The target is a YugN-like family protein from Paenibacillus.

Target sequence: MILENTGLNGLKSDLSYLDESAEKVGFIRWQWEYYRATYDYKIESNDNEYFLRINTRAIEGKLERPDTVLEVEAVYIGRATFPHGLEYESEIPAFVQKTANLKLTELKQLLEA

Starting minibinder sequence: GEMEKLKEVMDKFFDDPGSAENFEKFTKRLNSIDMKKLSMREKNIVIDAIDVAMVADALAEAKGDNSPEVKAMEKELKKMMKKAKKEMERLLQ

The predicted pose of the binder on its target:
């Protein structure tokens, strides 16, 4: 489920500040290339796990430098599949959506401060 | 356009997932795409392709293990690739 009106889409931050802010909220950075970083927040509901995933792209520099500028491009929620996958066919429970929105608000406040 | 170029590198990578060169071309093309200019349908495809790249990278780091966990990851990756390929083909039809 893609979230369009989060207030985060299009925000820019350097890597060090984004990492610090995301860590304070409870996100974990996943880096698979020098130009794109993904930040995950795990939300448990009943016997299922969901990830709030924030995808960012380097618009200036590479992810090896703390002053690399990242832009938030997409924010979405999926149900975790084994081992590292997400699926998007399942409905997202109201509790998961509410928790995700609270965490996005916290992160936005830090990034805008 | 952008999606036709992505399809070219995506198809080559999906046909030979063990190729580091094909993976590198795929990820470089993904990194060049400005999502702000995409339709919702195009965004969904790019997100699925990014998710494929993440799982493929994790699988490469697991290196040559025949464990049930690695085999499950390989199966999941194939499923994700089929979905992304199908979505791309429908878009460009």
């Amino acid at each position: 489920m893609i979230l369009e009106n989060t207030g985060l889409n299009g925000l820019k931050s350097d890597l060090s500040y984004l990492d610090e802010s995301a860590e304070k909220v409870g996100f974990i950075r996943w880096q698979w290339e020098y130009y794109r970083a993904t930040y995950d927040y795990k939300i448990e509901s009943n016997d299922n796990e969901y990830f709030l995933r924030i995808n960012t792209r380097a618009i200036e520099g590479k992810l090896e430098r703390p002053d690399t500028v990242l832009e938030v491009e997409a924010v979405y929620i999926g149900r975790a599949t084994f081992p590292h996958g997400l699926e998007y066919e399942s409905e997202i429970p109201a509790f998961v959506q509410k928790t995700a929105n609270l965490k996005l608000t916290e992160l936005k406040q830090l990034l805008e401060a | 356009g952008e999606m036709e170029k992505l399809k070219e590198v995506m198809d080559k990578f999906f046909d030979d997932p063990g190729s580091a060169e094909n993976f590198e071309k795929f990820t470089k093309r993904l990194n060049s795409i400005d999502m702000k200019k995409l339709s919702m349908r195009e965004k969904n495809i790019v997100i699925d392709a990014i998710d494929v790249a993440m799982v493929a990278d994790a699988l490469a780091e697991a290196k040559g293990d025949n464990s049930p966990e690695v085999k499950a990851m390989e199966k999941e990756l194939k499923k994700m690739m089929k979905k992304a390929k199908k979505e791309m083909e429908r878009l460009l039809q």

All structures and binding outcomes here are computed predictions, not laboratory measurements.

## Mutant 1

What does E2K/N44Y do to the starting binder?

It is predicted to boost binding, and both edits are kept. On helix 3, N44 only grazed target I2; the larger Y44 packs against target I2 and Y88 and hydrogen-bonds to the I2 backbone. Binder position 2 makes no steady contact either way, so the tyrosine is the likelier contributor.

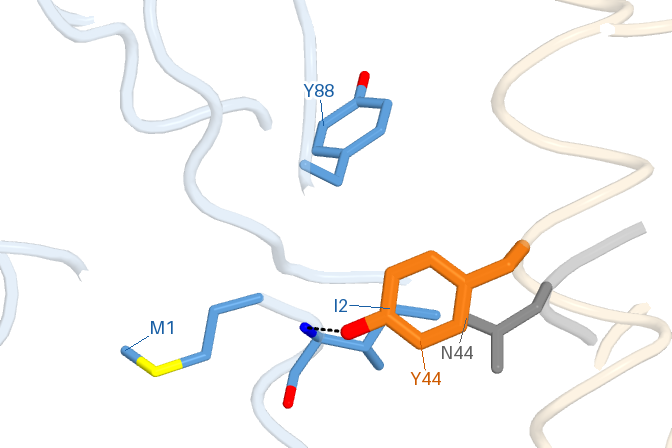
N44Y beside target M1, I2 and Y88, with the old side chain gray, the new one orange and target residues blue. Throughout, dashed lines are the polar contacts of just the one model drawn; the description keeps to bonds found in a majority of the models.

## Mutant 2

How does M40K/D51E/M73K compare with the best design so far?

It ranks lower and is dropped. Both lysines give up methionine packing, at position 40 against target I2 and E4, and at 73 against target P83 and H84. E51 keeps the salt bridge to target R53 but trades a hydrogen bond to target Y88 for packing on L86. Any of these losses could matter.

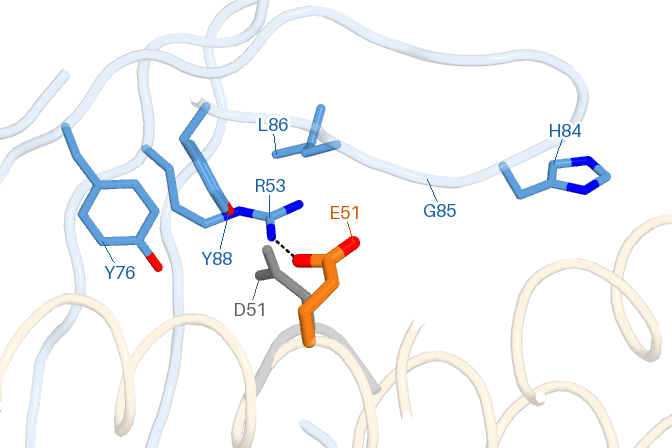
D51E with target R53, L86 and Y88.

## Mutant 3

What follows from N31M/I47A/E76A, spread over helices 2, 3 and 4?

The modelled interface deteriorates sharply, and no reliable binding pose emerges. Previously, N31 lay against target Y35, I47 against target I2, Y76 and Y88, and E76 hydrogen-bonded to target T81. Alanine at 47 plausibly leaves a hydrophobic gap, though no edit is isolated.

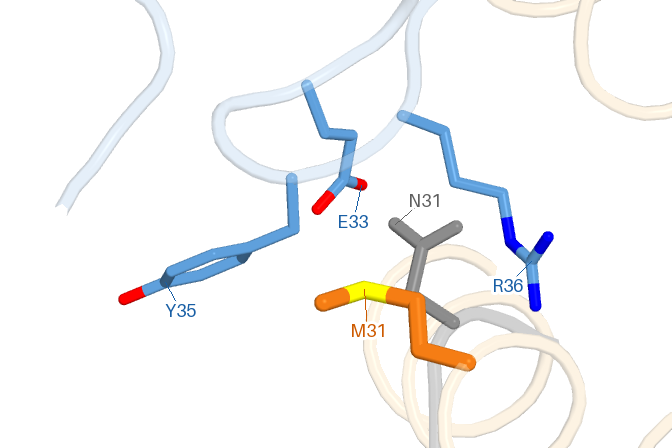
N31M with target E33, Y35 and R36.

## Mutant 4

Does Y44F/M73H help or hurt?

The pair underperforms in silico. F44 still rests on target I2 and Y88 but lacks the hydroxyl that bonded to the I2 backbone, a likely cost. On helix 4, position 73 also shifts from target P83 and H84 to F82 and P83.

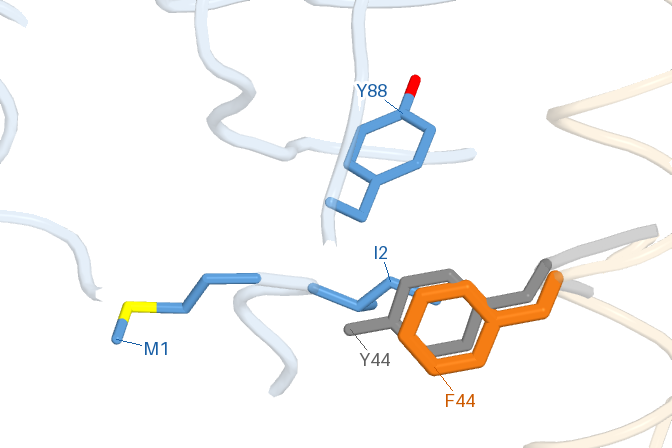
Y44F with target M1, I2 and Y88.

## Mutant 5

Where does D34M/M40I rank?

It ranks about level, so the best design so far stands. M34 removes a negative loop charge near target E73, while I40 keeps contact with target I2 but loses E4. The effects may cancel, or both may be small.

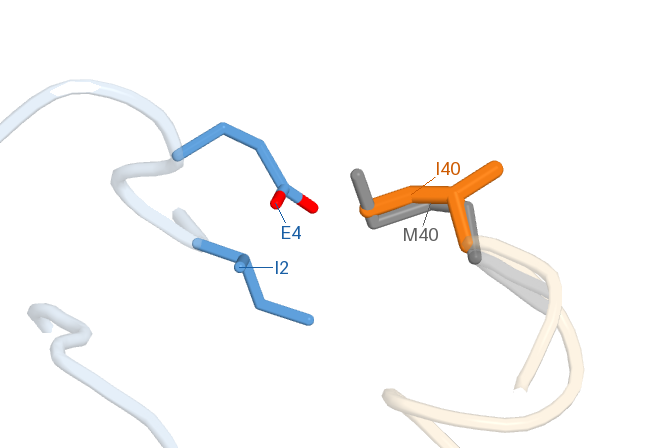
M40I with target I2 and E4.

## Mutant 6

How does Y44F/M73E/M80K fare?

It is predicted to diminish binding. F44 loses both the hydrogen bond to target I2 and the packing on target Y88, while E73 lies against target F82 and P83. K80 adds a hydrogen bond to the backbone of target L86, apparently too little to compensate.

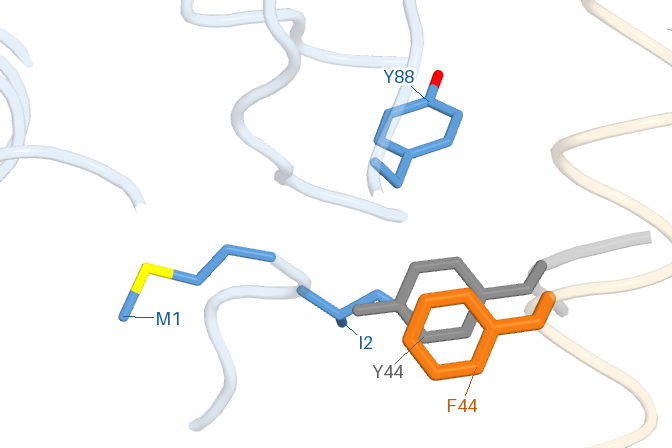
Y44F near target M1, I2 and Y88.

## Mutant 7

What happens with D34Y/D51F/A53T?

This mutant ranks far lower and cannot be placed on the target with confidence. On helix 3, D51 had a salt bridge to target R53 and a hydrogen bond to target Y88. Phenylalanine can form neither, making it the main suspect, although the other edits may contribute.

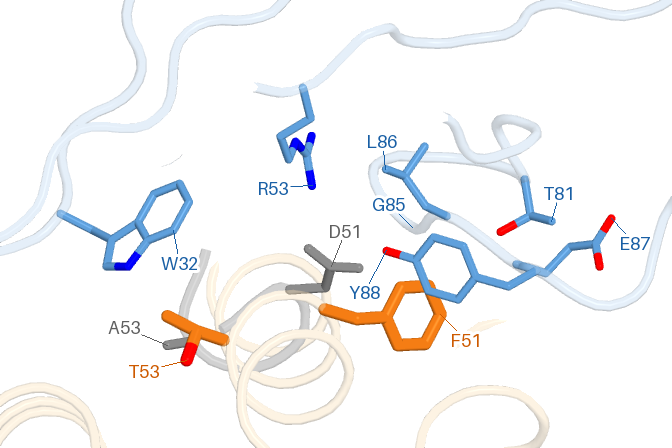
D51F and A53T with target W32, R53 and Y88.

## Mutant 8

What is the effect of D16N/D48Q/M73K?

The modelled interface improves, and all three edits carry forward. On helix 3, Q48 packs against target Y88, which D48 only brushed; a longer, neutral side chain may suit that ring better. K73 contacts target F82 and P83, and loop residue N16 has no steady partner. M73K also appeared in mutant 2, so its own value is uncertain.

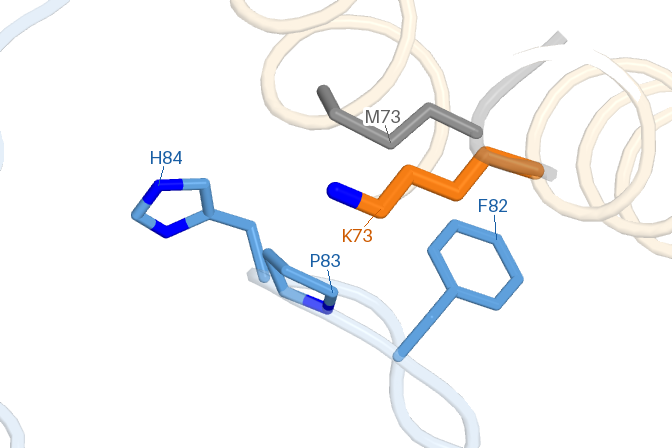
M73K with target F82, P83 and H84.

## Mutant 9

How does the design respond to D57G/M81Q/A84V?

It outperforms the best design so far in silico, and these edits stay. Glycine at 57, on helix 3, gives up most of the contact with target W32, and neither helix 4 position steadily touches the target. Binder D34 no longer sits close to target E73, perhaps easing repulsion, but the contacts do not clearly explain the gain.

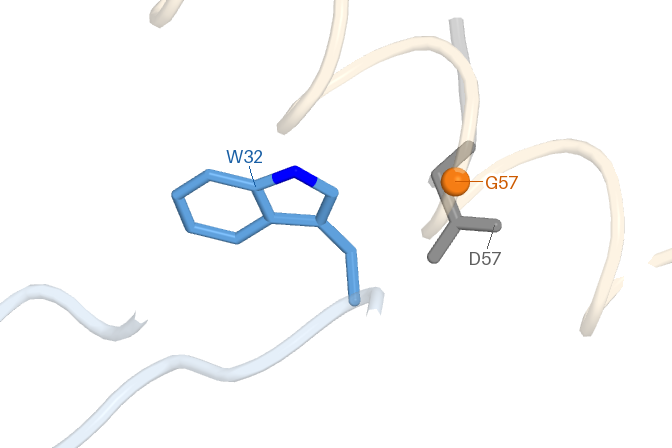
D57G with target W32.

## Mutant 10

What comes of A53V/K83R?

The pair ranks lower. V53 packs on target W32, as alanine now does. On helix 4, however, R83 loses the salt bridge that lysine made with target E89, suggesting that positive charge alone is not enough here.

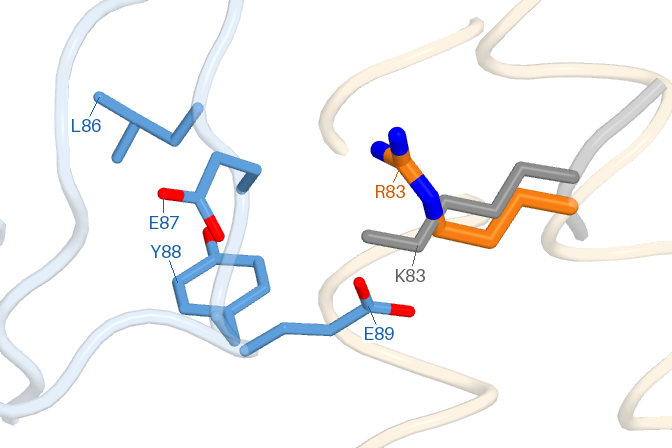
K83R with target L86, E87 and E89.

## Mutant 11

Does L30D/K73A raise or lower predicted binding?

It is predicted to diminish binding greatly. On helix 2, L30 only skimmed target R36, and D30 has no steady contact. Its neighbour N31 loses the hydrogen bonds it now makes to target E33, R36 and R57, so the new charge may unsettle this helix. A73, which packs on target F82, cannot be cleared of blame.

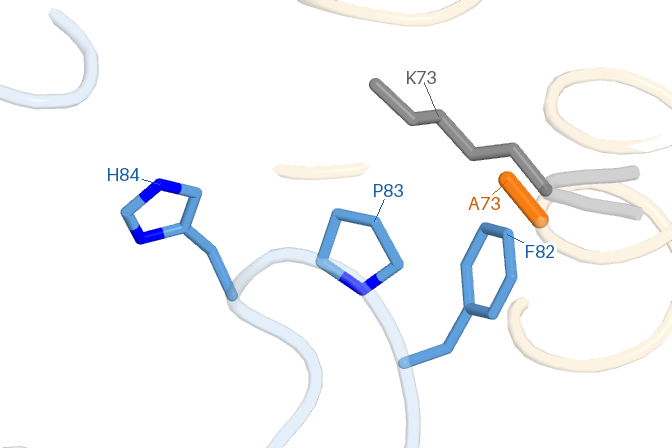
K73A with target F82, P83 and H84.

## Mutant 12

How do the helix 3 edits I50Q/A53V perform?

They underperform in silico. I50 packed against target W32, R36 and N55; Q50 keeps R36 and hydrogen-bonds to N55 but leaves W32, which position 53 still touches. The polar bond may not repay the lost hydrophobic contact, and binder N31 also loses its backbone bond to target R57.

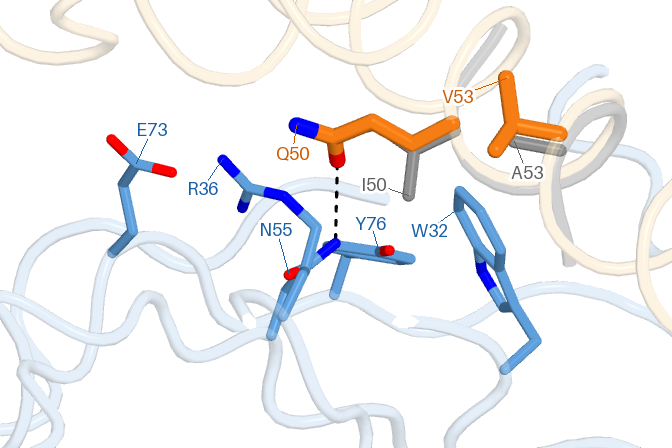
I50Q and A53V with target W32, R36 and N55.

## Mutant 13

What if two side chains shrink, as in N31S/I50V?

The modelled interface deteriorates severely. S31 rests on target Y35 instead of hydrogen-bonding to target E33, R36 and R57. V50 keeps target R36 but loses W32 and N55. Both replacements seem too short for the original contacts.

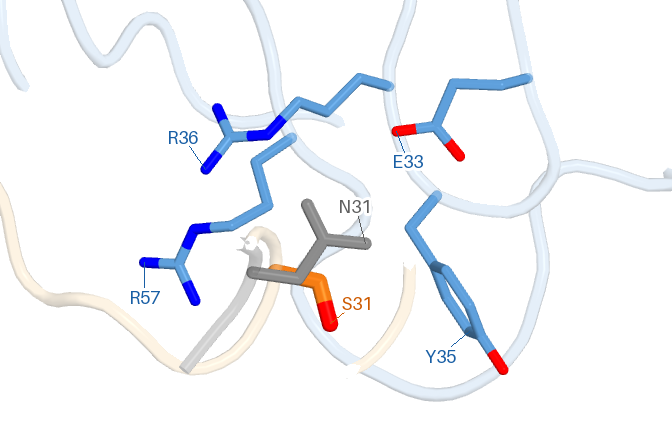
N31S with target E33, Y35, R36 and R57.

## Mutant 14

Where does T27K/I50M/K73L land?

It ranks lower. Position 27 switches from target E33 to W32, M50 loses target N55, and L73 gains packing on target P83 and H84. Branched isoleucine may fit better than methionine, and binder D34 is again near the like charge of target E73.

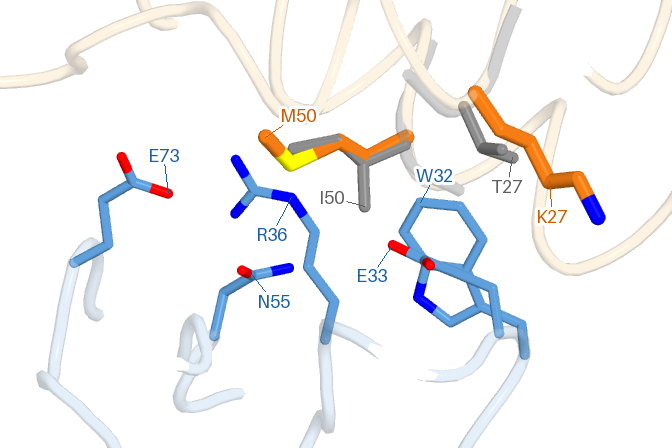
I50M and T27K with target W32, E33, R36 and N55.

## Mutant 15

What does Y44E/A53M change?

The modelled interface deteriorates. Y44 covered target M1, I2 and Y88 and bonded to the I2 backbone, whereas E44 hardly reaches I2. A carboxylate probably suits this largely nonpolar patch poorly. M53 retains contact with target W32.

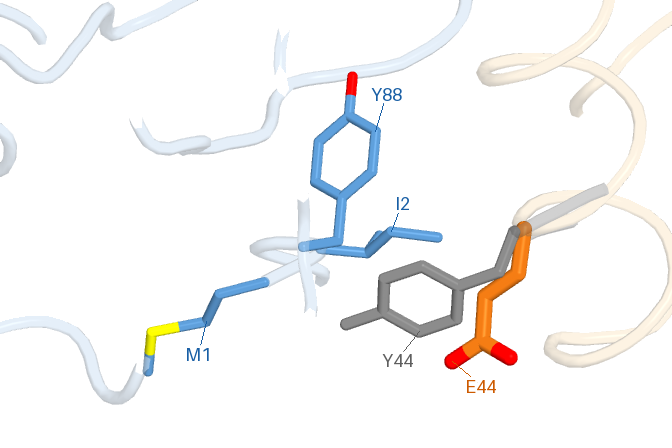
Y44E with target M1, I2 and Y88.

## Mutant 16

And how does Y44E/A72K do?

It too underperforms in silico. E44 again forfeits the tyrosine's contacts, while position 72 has no steady partner before or after. Binder N31 and E76 also lose hydrogen bonds. A repeat with a different companion edit points toward Y44E as the cause.

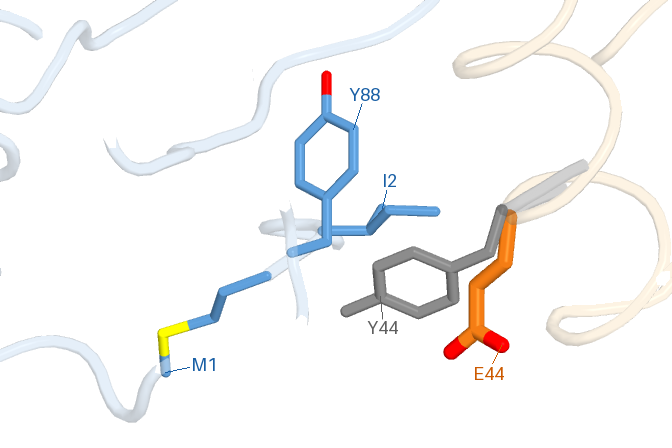
Y44E near target M1, I2 and Y88.

## Mutant 17

What results from F23V/A53M?

The pair is predicted to diminish binding. On helix 2, V23 loses phenylalanine's faint touch on target W32, while M53 packs on that ring as alanine did. These contacts explain little; the binder's own packing may suffer.

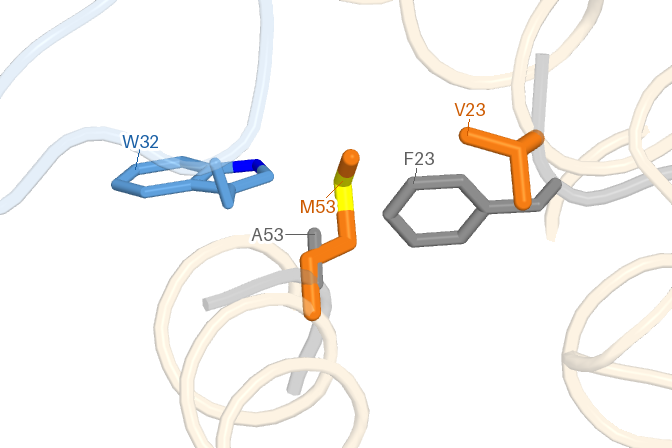
A53M and F23V with target W32.

## What the predictions favor

The overall best is mutant 9, which carries E2K/D16N/N44Y/D48Q/D57G/M73K/M81Q/A84V. It ranks far higher than the start, and its interface is predicted with confidence.

Final sequence: GKMEKLKEVMDKFFDNPGSAENFEKFTKRLNSIDMKKLSMREKYIVIQAIDVAMVAGALAEAKGDNSPEVKAKEKELKKMQKKVKKEMERLLQ

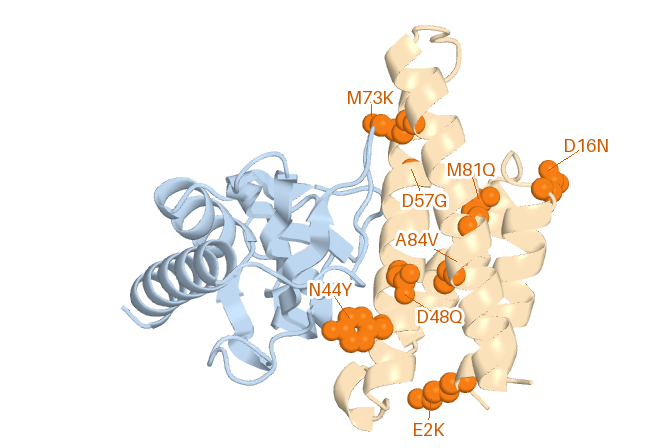
The final complex, with the target pale blue, the binder pale orange and side chains that differ from the start as orange spheres.

Helix 3 carries most of the modelled interface. The predictions favor tyrosine at 44, with a ring for target M1, I2 and Y88 and a hydroxyl for the I2 backbone. Hydrophobic M40 and I47 and neutral Q48 fill out that patch. They also favor isoleucine at 50, a small alanine at 53 and the unvaried M54 around target W32, with aspartate at 51 pairing with target R53 and Y88.

On the flanks, the favored residues are polar: N31 for target E33, R36 and R57, E76 for target T81, and K83 for target E89.

Because every mutant combines edits, these preferences are inferences. The predictions argue against replacing Y44, putting an aromatic ring at 51 or an acid at 30, exchanging N31 or I50, shrinking I47, and enlarging A53.